Student: The target is a polyketide cyclase/dehydrase/lipid transport protein from Thiohalophilus, possibly just one domain of it: MVACLCPAALHAGEILHSQVRRDGDHFLIHLQMQIDVPTNAVYRQLTDYDQLHRLSEVIVSSRVIDTQGERQRVEVISEGCVLVFCRRVTQVQIATSLGQGYIRLIDDPQQSDFHSGRTLWHIAPAGHGTRVTLSADLQPRFWVPPLIGTAIFKHKLLNESTTLINNLEQRAPDVP

The starting design is a 75-residue minibinder: QQQLEELLKLFAKDYIKKGYPPFDPNDPDFEALVIFFAALVAALFGGGDDEFEQDEETVKKVVERFLKILKELQQ

Structure prediction before any mutation:
Amino acid sequence: MVACLCPAALHAGEILHSQVRRDGDHFLIHLQMQIDVPTNAVYRQLTDYDQLHRLSEVIVSSRVIDTQGERQRVEVISEGCVLVFCRRVTQVQIATSLGQGYIRLIDDPQQSDFHSGRTLWHIAPAGHGTRVTLSADLQPRFWVPPLIGTAIFKHKLLNESTTLINNLEQRAPDVP
Amino acid sequence: QQQLEELLKLFAKDYIKKGYPPFDPNDPDFEALVIFFAALVAALFGGGDDEFEQDEETVKKVVERFLKILKELQQ
């Protein structure tokens, strides 16, 4: 007796909240997602830094450059295209697993297209699945126009988040 | 049309104010600008109908106009 529910409403994953704000040259990002995948499988996929390209259509390559204990230096090269015009962005980050589902990423400004970058992931059980929260403060080296730059970043963030949720859910059975 | 011209002037002034180098067509930052102007065109004509169906010629015209304004302001 649920004929009024659409199939998309029965899909598990969804974006609960998204915000992009600009403060000077800094972009403040907050994203919250619900993912219908056990927390260990979400955590393993998000910390498999050599394979992040499997979770995103814009990541061209992702690899661990160096590992020192709990810290991993991760290089991600992304490419976005509109029509025939493409842009590559390189980001090198020190990823630290802080425990309790927290992962902190700090940009290396000498190897990144960002003057500074700080990102915090929180991955925790919620309901039947996993709640993932992302908070970030990014300062690009590249120019982002005033007024509409945050809207563009938010649009791309929503598209990437939807792709991420779908890939995490599709690949969950294959995670050991 | 006139609103687009004023917006492009605002963008060019911000670009110069923030100290970014002159554009070079072979520079990756130029490609990022083109991607951004495609999105700008979509946002300005903000129809939910054909948001990203702008043809390449329209995008190229906007970029060319922006670069001309930028060059004039940098002299």

Where do they meet?

Tutor: The binder's three helices face target residues 80 to 87 and 140 to 148, with R22, D25 and I152 nearby. Much of this surface is hydrophobic loop. Nothing here is measured: every structure and effect on binding is a model's prediction.

Student: The opening round is D14->V, in the binder's first helix. D14 hydrogen-bonds to target W143 and rests against P146. Should this replacement be avoided?

Tutor: Yes, predicted binding drops sharply, and no reliable pose emerges. Valine's side chain cannot hydrogen-bond, which probably costs an important link to W143.

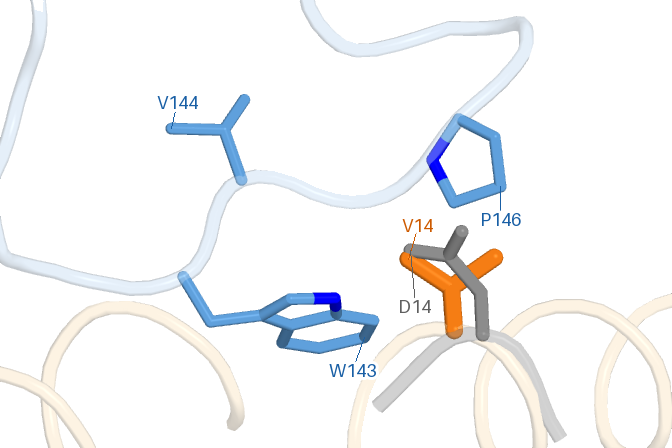
D14->V laid onto the earlier pose, with the old side chain gray, the new one orange, and target W143, V144 and P146 blue. Throughout, dashed lines are the polar contacts of just the one model drawn; the text goes by what most predictions agree on, which may be fewer bonds.

Student: Binder Y15, next door, lies against target W143. Does Y15->I improve recognition?

Tutor: No, predicted recognition is far worse, with no dependable placement. A short, branched side chain may be a poor substitute for a broad ring against tryptophan.

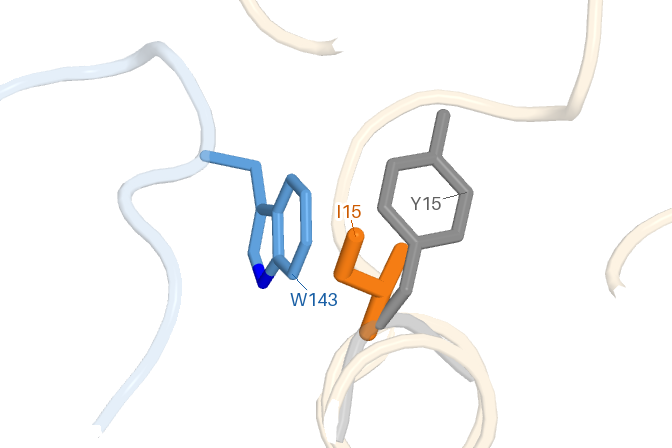
Y15->I laid onto the earlier pose, beside target W143.

Student: Y20, in a binder loop, touches target F142 and W143. Which way, if any, does Y20->R move binding?

Tutor: Downward, in the prediction. Arginine forms a salt bridge with target D25, hydrogen-bonds to H115, touches R141 and F142, and bonds backbone to backbone with W143. But the pose shifts, and binder A32, V34 and F36 lose contacts while others form. The polar gains apparently don't repay the lost ring and rearranged packing.

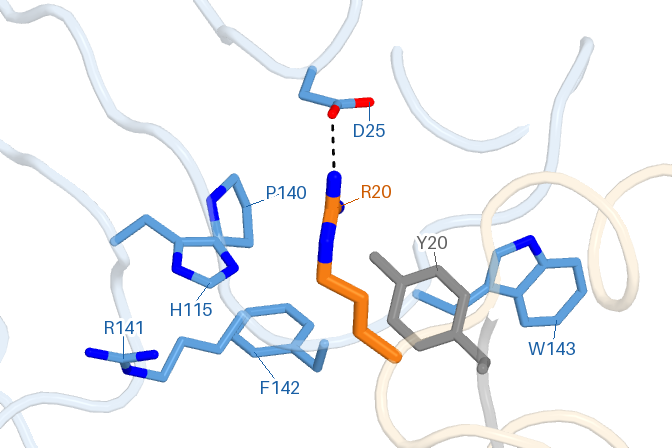
Y20->R with target D25, H115 and residues 140 to 143.

Student: Back to binder Y15 and its contact with target W143. Should Y15->M be avoided?

Tutor: Yes, modelled binding falls, though less than with isoleucine, and the pose is again uncertain. Both replacements are hydrophobic, which suggests that tyrosine's ring shape matters.

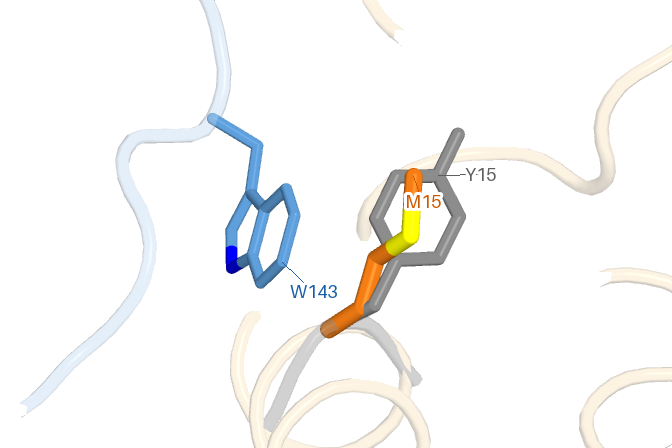
Y15->M beside target W143.

Student: Next is L7->E/D14->N/A39->G/F66->Y. Binder L7 grazes target L147, D14 bonds to W143, A39 touches I152, and F66 meets W143. Does recognition improve?

Tutor: No, it is predicted to worsen greatly, leaving no trustworthy pose. Asparagine removes a charge, glycine can loosen a helix, and tyrosine adds a hydroxyl, but the blame cannot be divided.

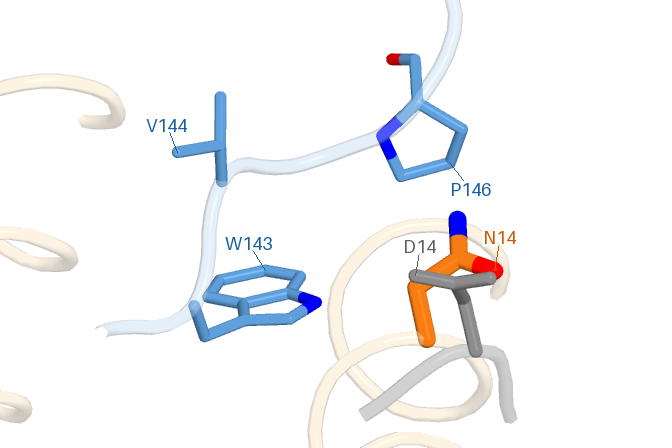
D14->N laid onto the earlier pose, near target W143, V144 and P146.

Student: Where does E31->A/I35->V/G48->E/E56->Q take binding? Binder E31 touches target C86, I35 spans V82 and F85 to R87, G48 has no steady partner, and E56 meets L83 and V84.

Tutor: Predicted binding stays about level. A31 touches target F85, V35 keeps only V82, E48 and Q56 make no lasting contact, and binder A39 loses I152. This edge seems to tolerate thinner packing. The starting design remains the running best.

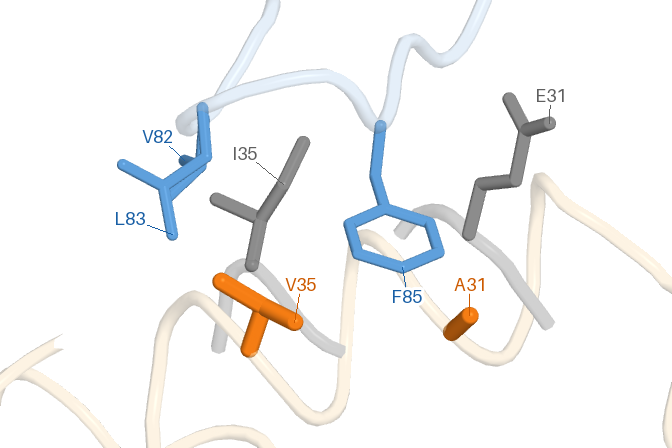
I35->V/E31->A with the old binder laid onto the new pose, near target V82, L83 and F85.

Student: D29, in the binder's second helix, forms a salt bridge with target R87. Should D29->Q be avoided?

Tutor: No, it boosts predicted binding and joins the running best. Glutamine gives up the bridge, hydrogen-bonds to the backbone of target R141, and lies against F142. Its longer, neutral side chain may suit that loop better, and exposed salt bridges are often worth little.

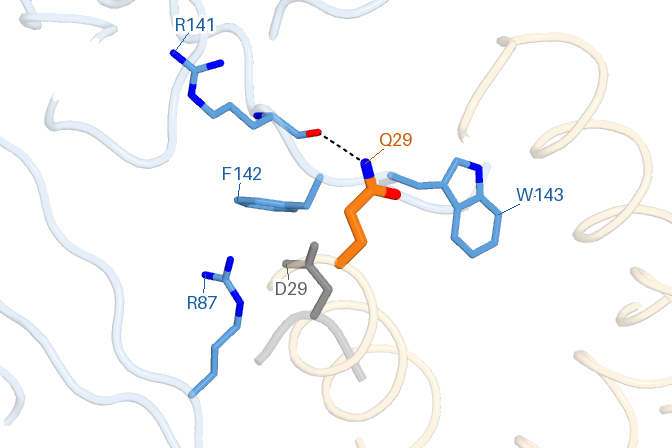
D29->Q with target R87, R141, F142 and W143.

Student: In this new design, binder E31 touches target R87, while F36 contacts F142, V144, P145, I152 and F153. D55 meets target L83, and E56 meets V84 and F85. Does E31->Q/F36->I/D55->I/E56->L improve recognition?

Tutor: No, computed recognition is essentially unaffected, so we leave it. Q31 and I55 keep the old partners, and L56 adds target L83. I36 reaches only W143 and P145, and binder A39 loses I152. Gains and losses may cancel.

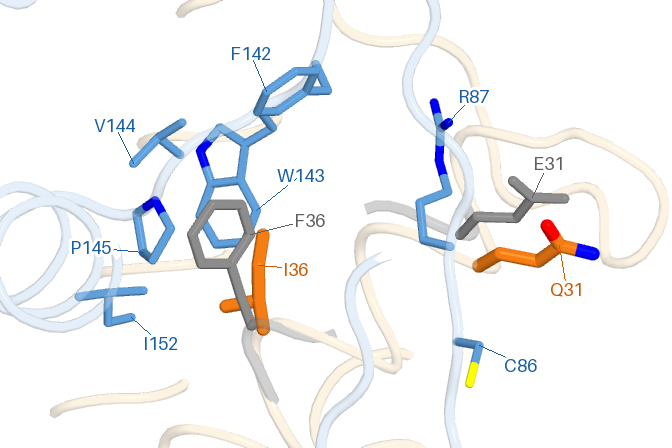
F36->I/E31->Q near target C86, R87, residues 142 to 145 and I152.

Student: Q1, at the binder's tip, has no steady contact with the target. Which way does Q1->N move binding?

Tutor: Upward, by prediction, so it enters the running best. Asparagine has no stable partner either, so the contacts don't explain the gain.

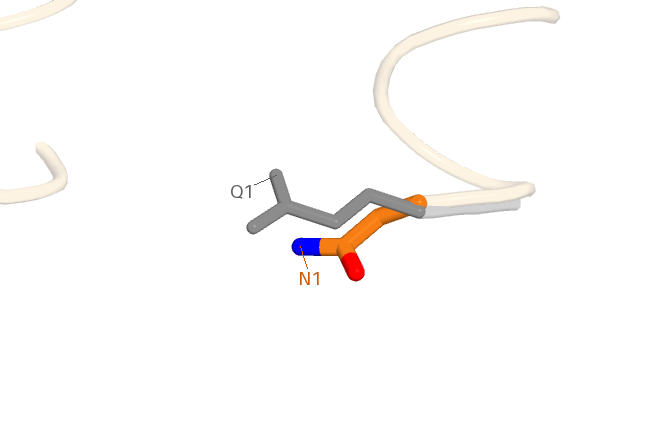
Q1->N, with no target residue close enough to draw.

Student: Binder E31 still rests on target R87. Should E31->S be avoided?

Tutor: Not necessarily; it is predicted to be neutral, and isn't kept. Serine stays against R87 and hydrogen-bonds to it. The position seems to accept varied side chains.

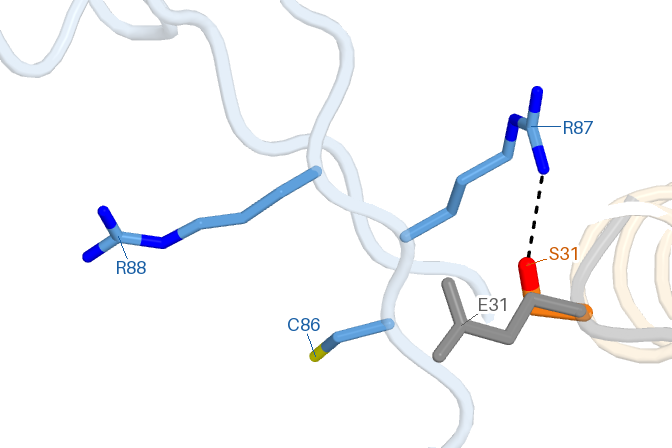
E31->S near target C86, R87 and R88.

Student: Does F36->V improve recognition? That binder ring sits among target F142, V144, P145, I152 and F153.

Tutor: No, predicted recognition worsens. Valine retains only P145 and is probably too small for this hydrophobic hollow. The slightly larger isoleucine was tolerated, though other replacements may have compensated.

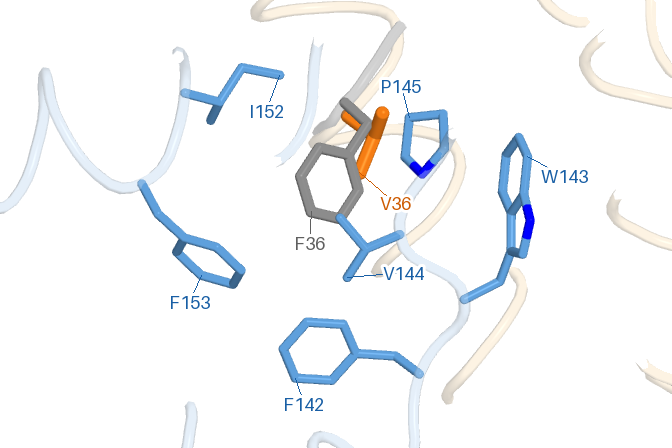
F36->V with target residues 142 to 145, I152 and F153.

Student: Now D14->Q/F36->M/F52->W/E56->A. Binder D14 bonds to target W143, F36 fills that hollow, F52 touches L83 and V84, and E56 touches V84 and F85. Where does binding go?

Tutor: Steeply downward in the model, with no credible pose. Every variant lacking D14 has fared very badly, making it a suspect, but the other replacements could contribute.

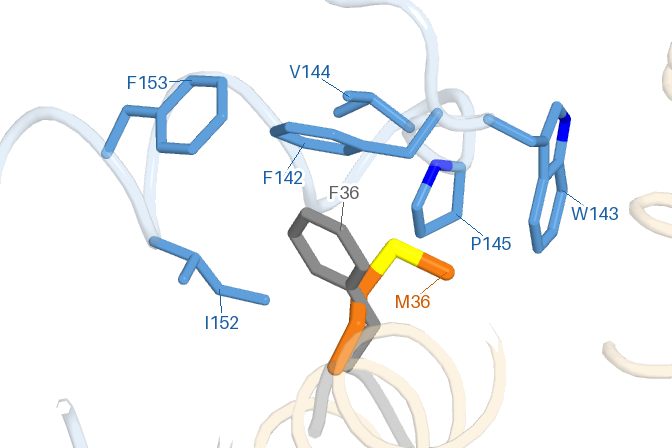
F36->M laid onto the earlier pose, near target residues 142 to 145, I152 and F153.

Student: K60, in the binder's third helix, makes no lasting target contact. Should K60->F be avoided?

Tutor: Not necessarily; predicted binding hardly changes, and the running best stands. The ring reaches target F85, and binder A42 picks up L83, but this extra packing seems insufficient alone.

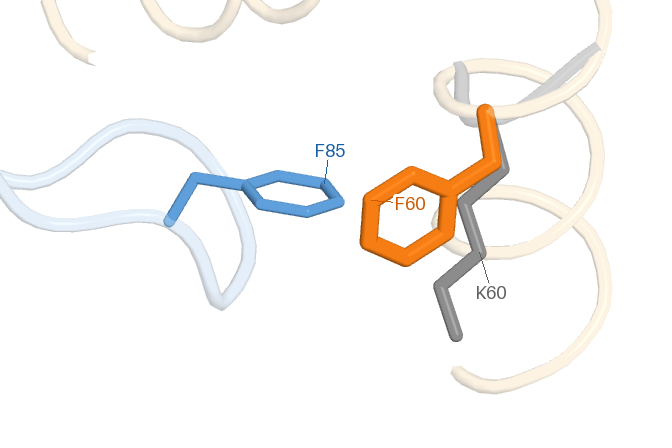
K60->F beside target F85.

Student: Binder E56 lies against target V84 and F85. Does E56->R improve recognition?

Tutor: No, modelled recognition is about the same, so E56 stays. Arginine keeps both partners, and binder A42 again gains target L83. Reversing the charge matters little, presumably because these contacts are nonpolar.

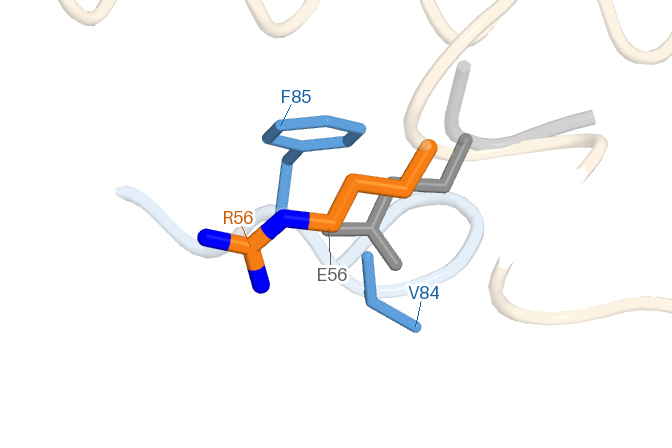
E56->R beside target V84 and F85.

Student: What about L33->V/V34->A/E56->V/K60->F? Binder L33 touches target W143, V34 touches F85, E56 meets V84 and F85, and K60 has no steady partner. Which way does binding move?

Tutor: Upward, the model predicts, and the whole set joins the running best. V33 and A34 keep their partners, V56 covers target L83 to F85, and F60 meets F85. Binder Y20 gains hydrogen bonds to the backbone of target R141 and F142, while binder Q29, E31 and A32 lose some packing. Smaller side chains may let a more hydrophobic face settle in. K60->F alone was neutral, and no single replacement can take the credit.

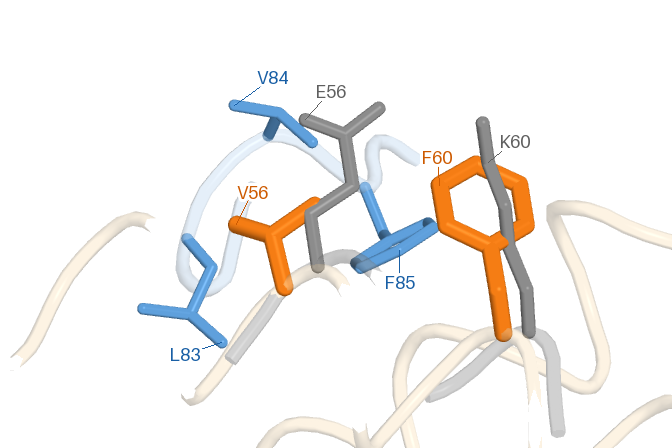
E56->V/K60->F with target L83, V84 and F85.

Student: F66, in the binder's third helix, rests against target W143. Should F66->I be avoided?

Tutor: Yes, predicted binding drops heavily, and no convincing pose remains. Isoleucine probably cannot replace the ring against W143, and the binder's own core may suffer too.

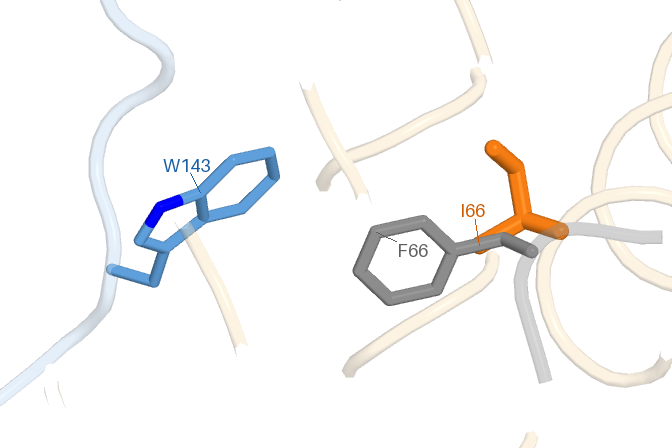
F66->I laid onto the earlier pose, beside target W143.

Student: Which design comes out best overall?

Tutor: The one carrying Q1->N/D29->Q/L33->V/V34->A/E56->V/K60->F. Its interface is confidently modelled, and it is predicted to bind far better than the start: NQQLEELLKLFAKDYIKKGYPPFDPNDPQFEAVAIFFAALVAALFGGGDDEFEQDVETVFKVVERFLKILKELQQ

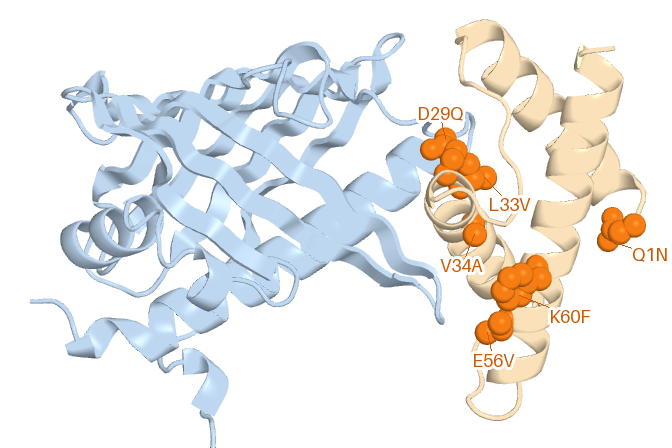
The final complex, with the target pale blue, the binder pale orange, and side chains that differ from the start as orange spheres.

Student: So what does this target want from a binder?

Tutor: The predictions favor surrounding target W143 with aromatic rings at binder positions 15, 20 and 66, plus a hydrogen-bonding aspartate at 14. Binder F11 also lies there, though it was never varied. They favor a large hydrophobic side chain at 36, near target P145, and glutamine over aspartate at 29, although its contacts fade in the final design.

Target V82 to F85 forms a more forgiving patch, covered in the best design by binder A34, I35, A38, F52, V56, V59 and F60. Positions 31 and 56 tolerate varied chemistry. The predictions argue against trading the rings around W143 for aliphatic or charged side chains, removing D14, or shrinking F36 to valine. Extra contacts alone don't ensure better predicted binding.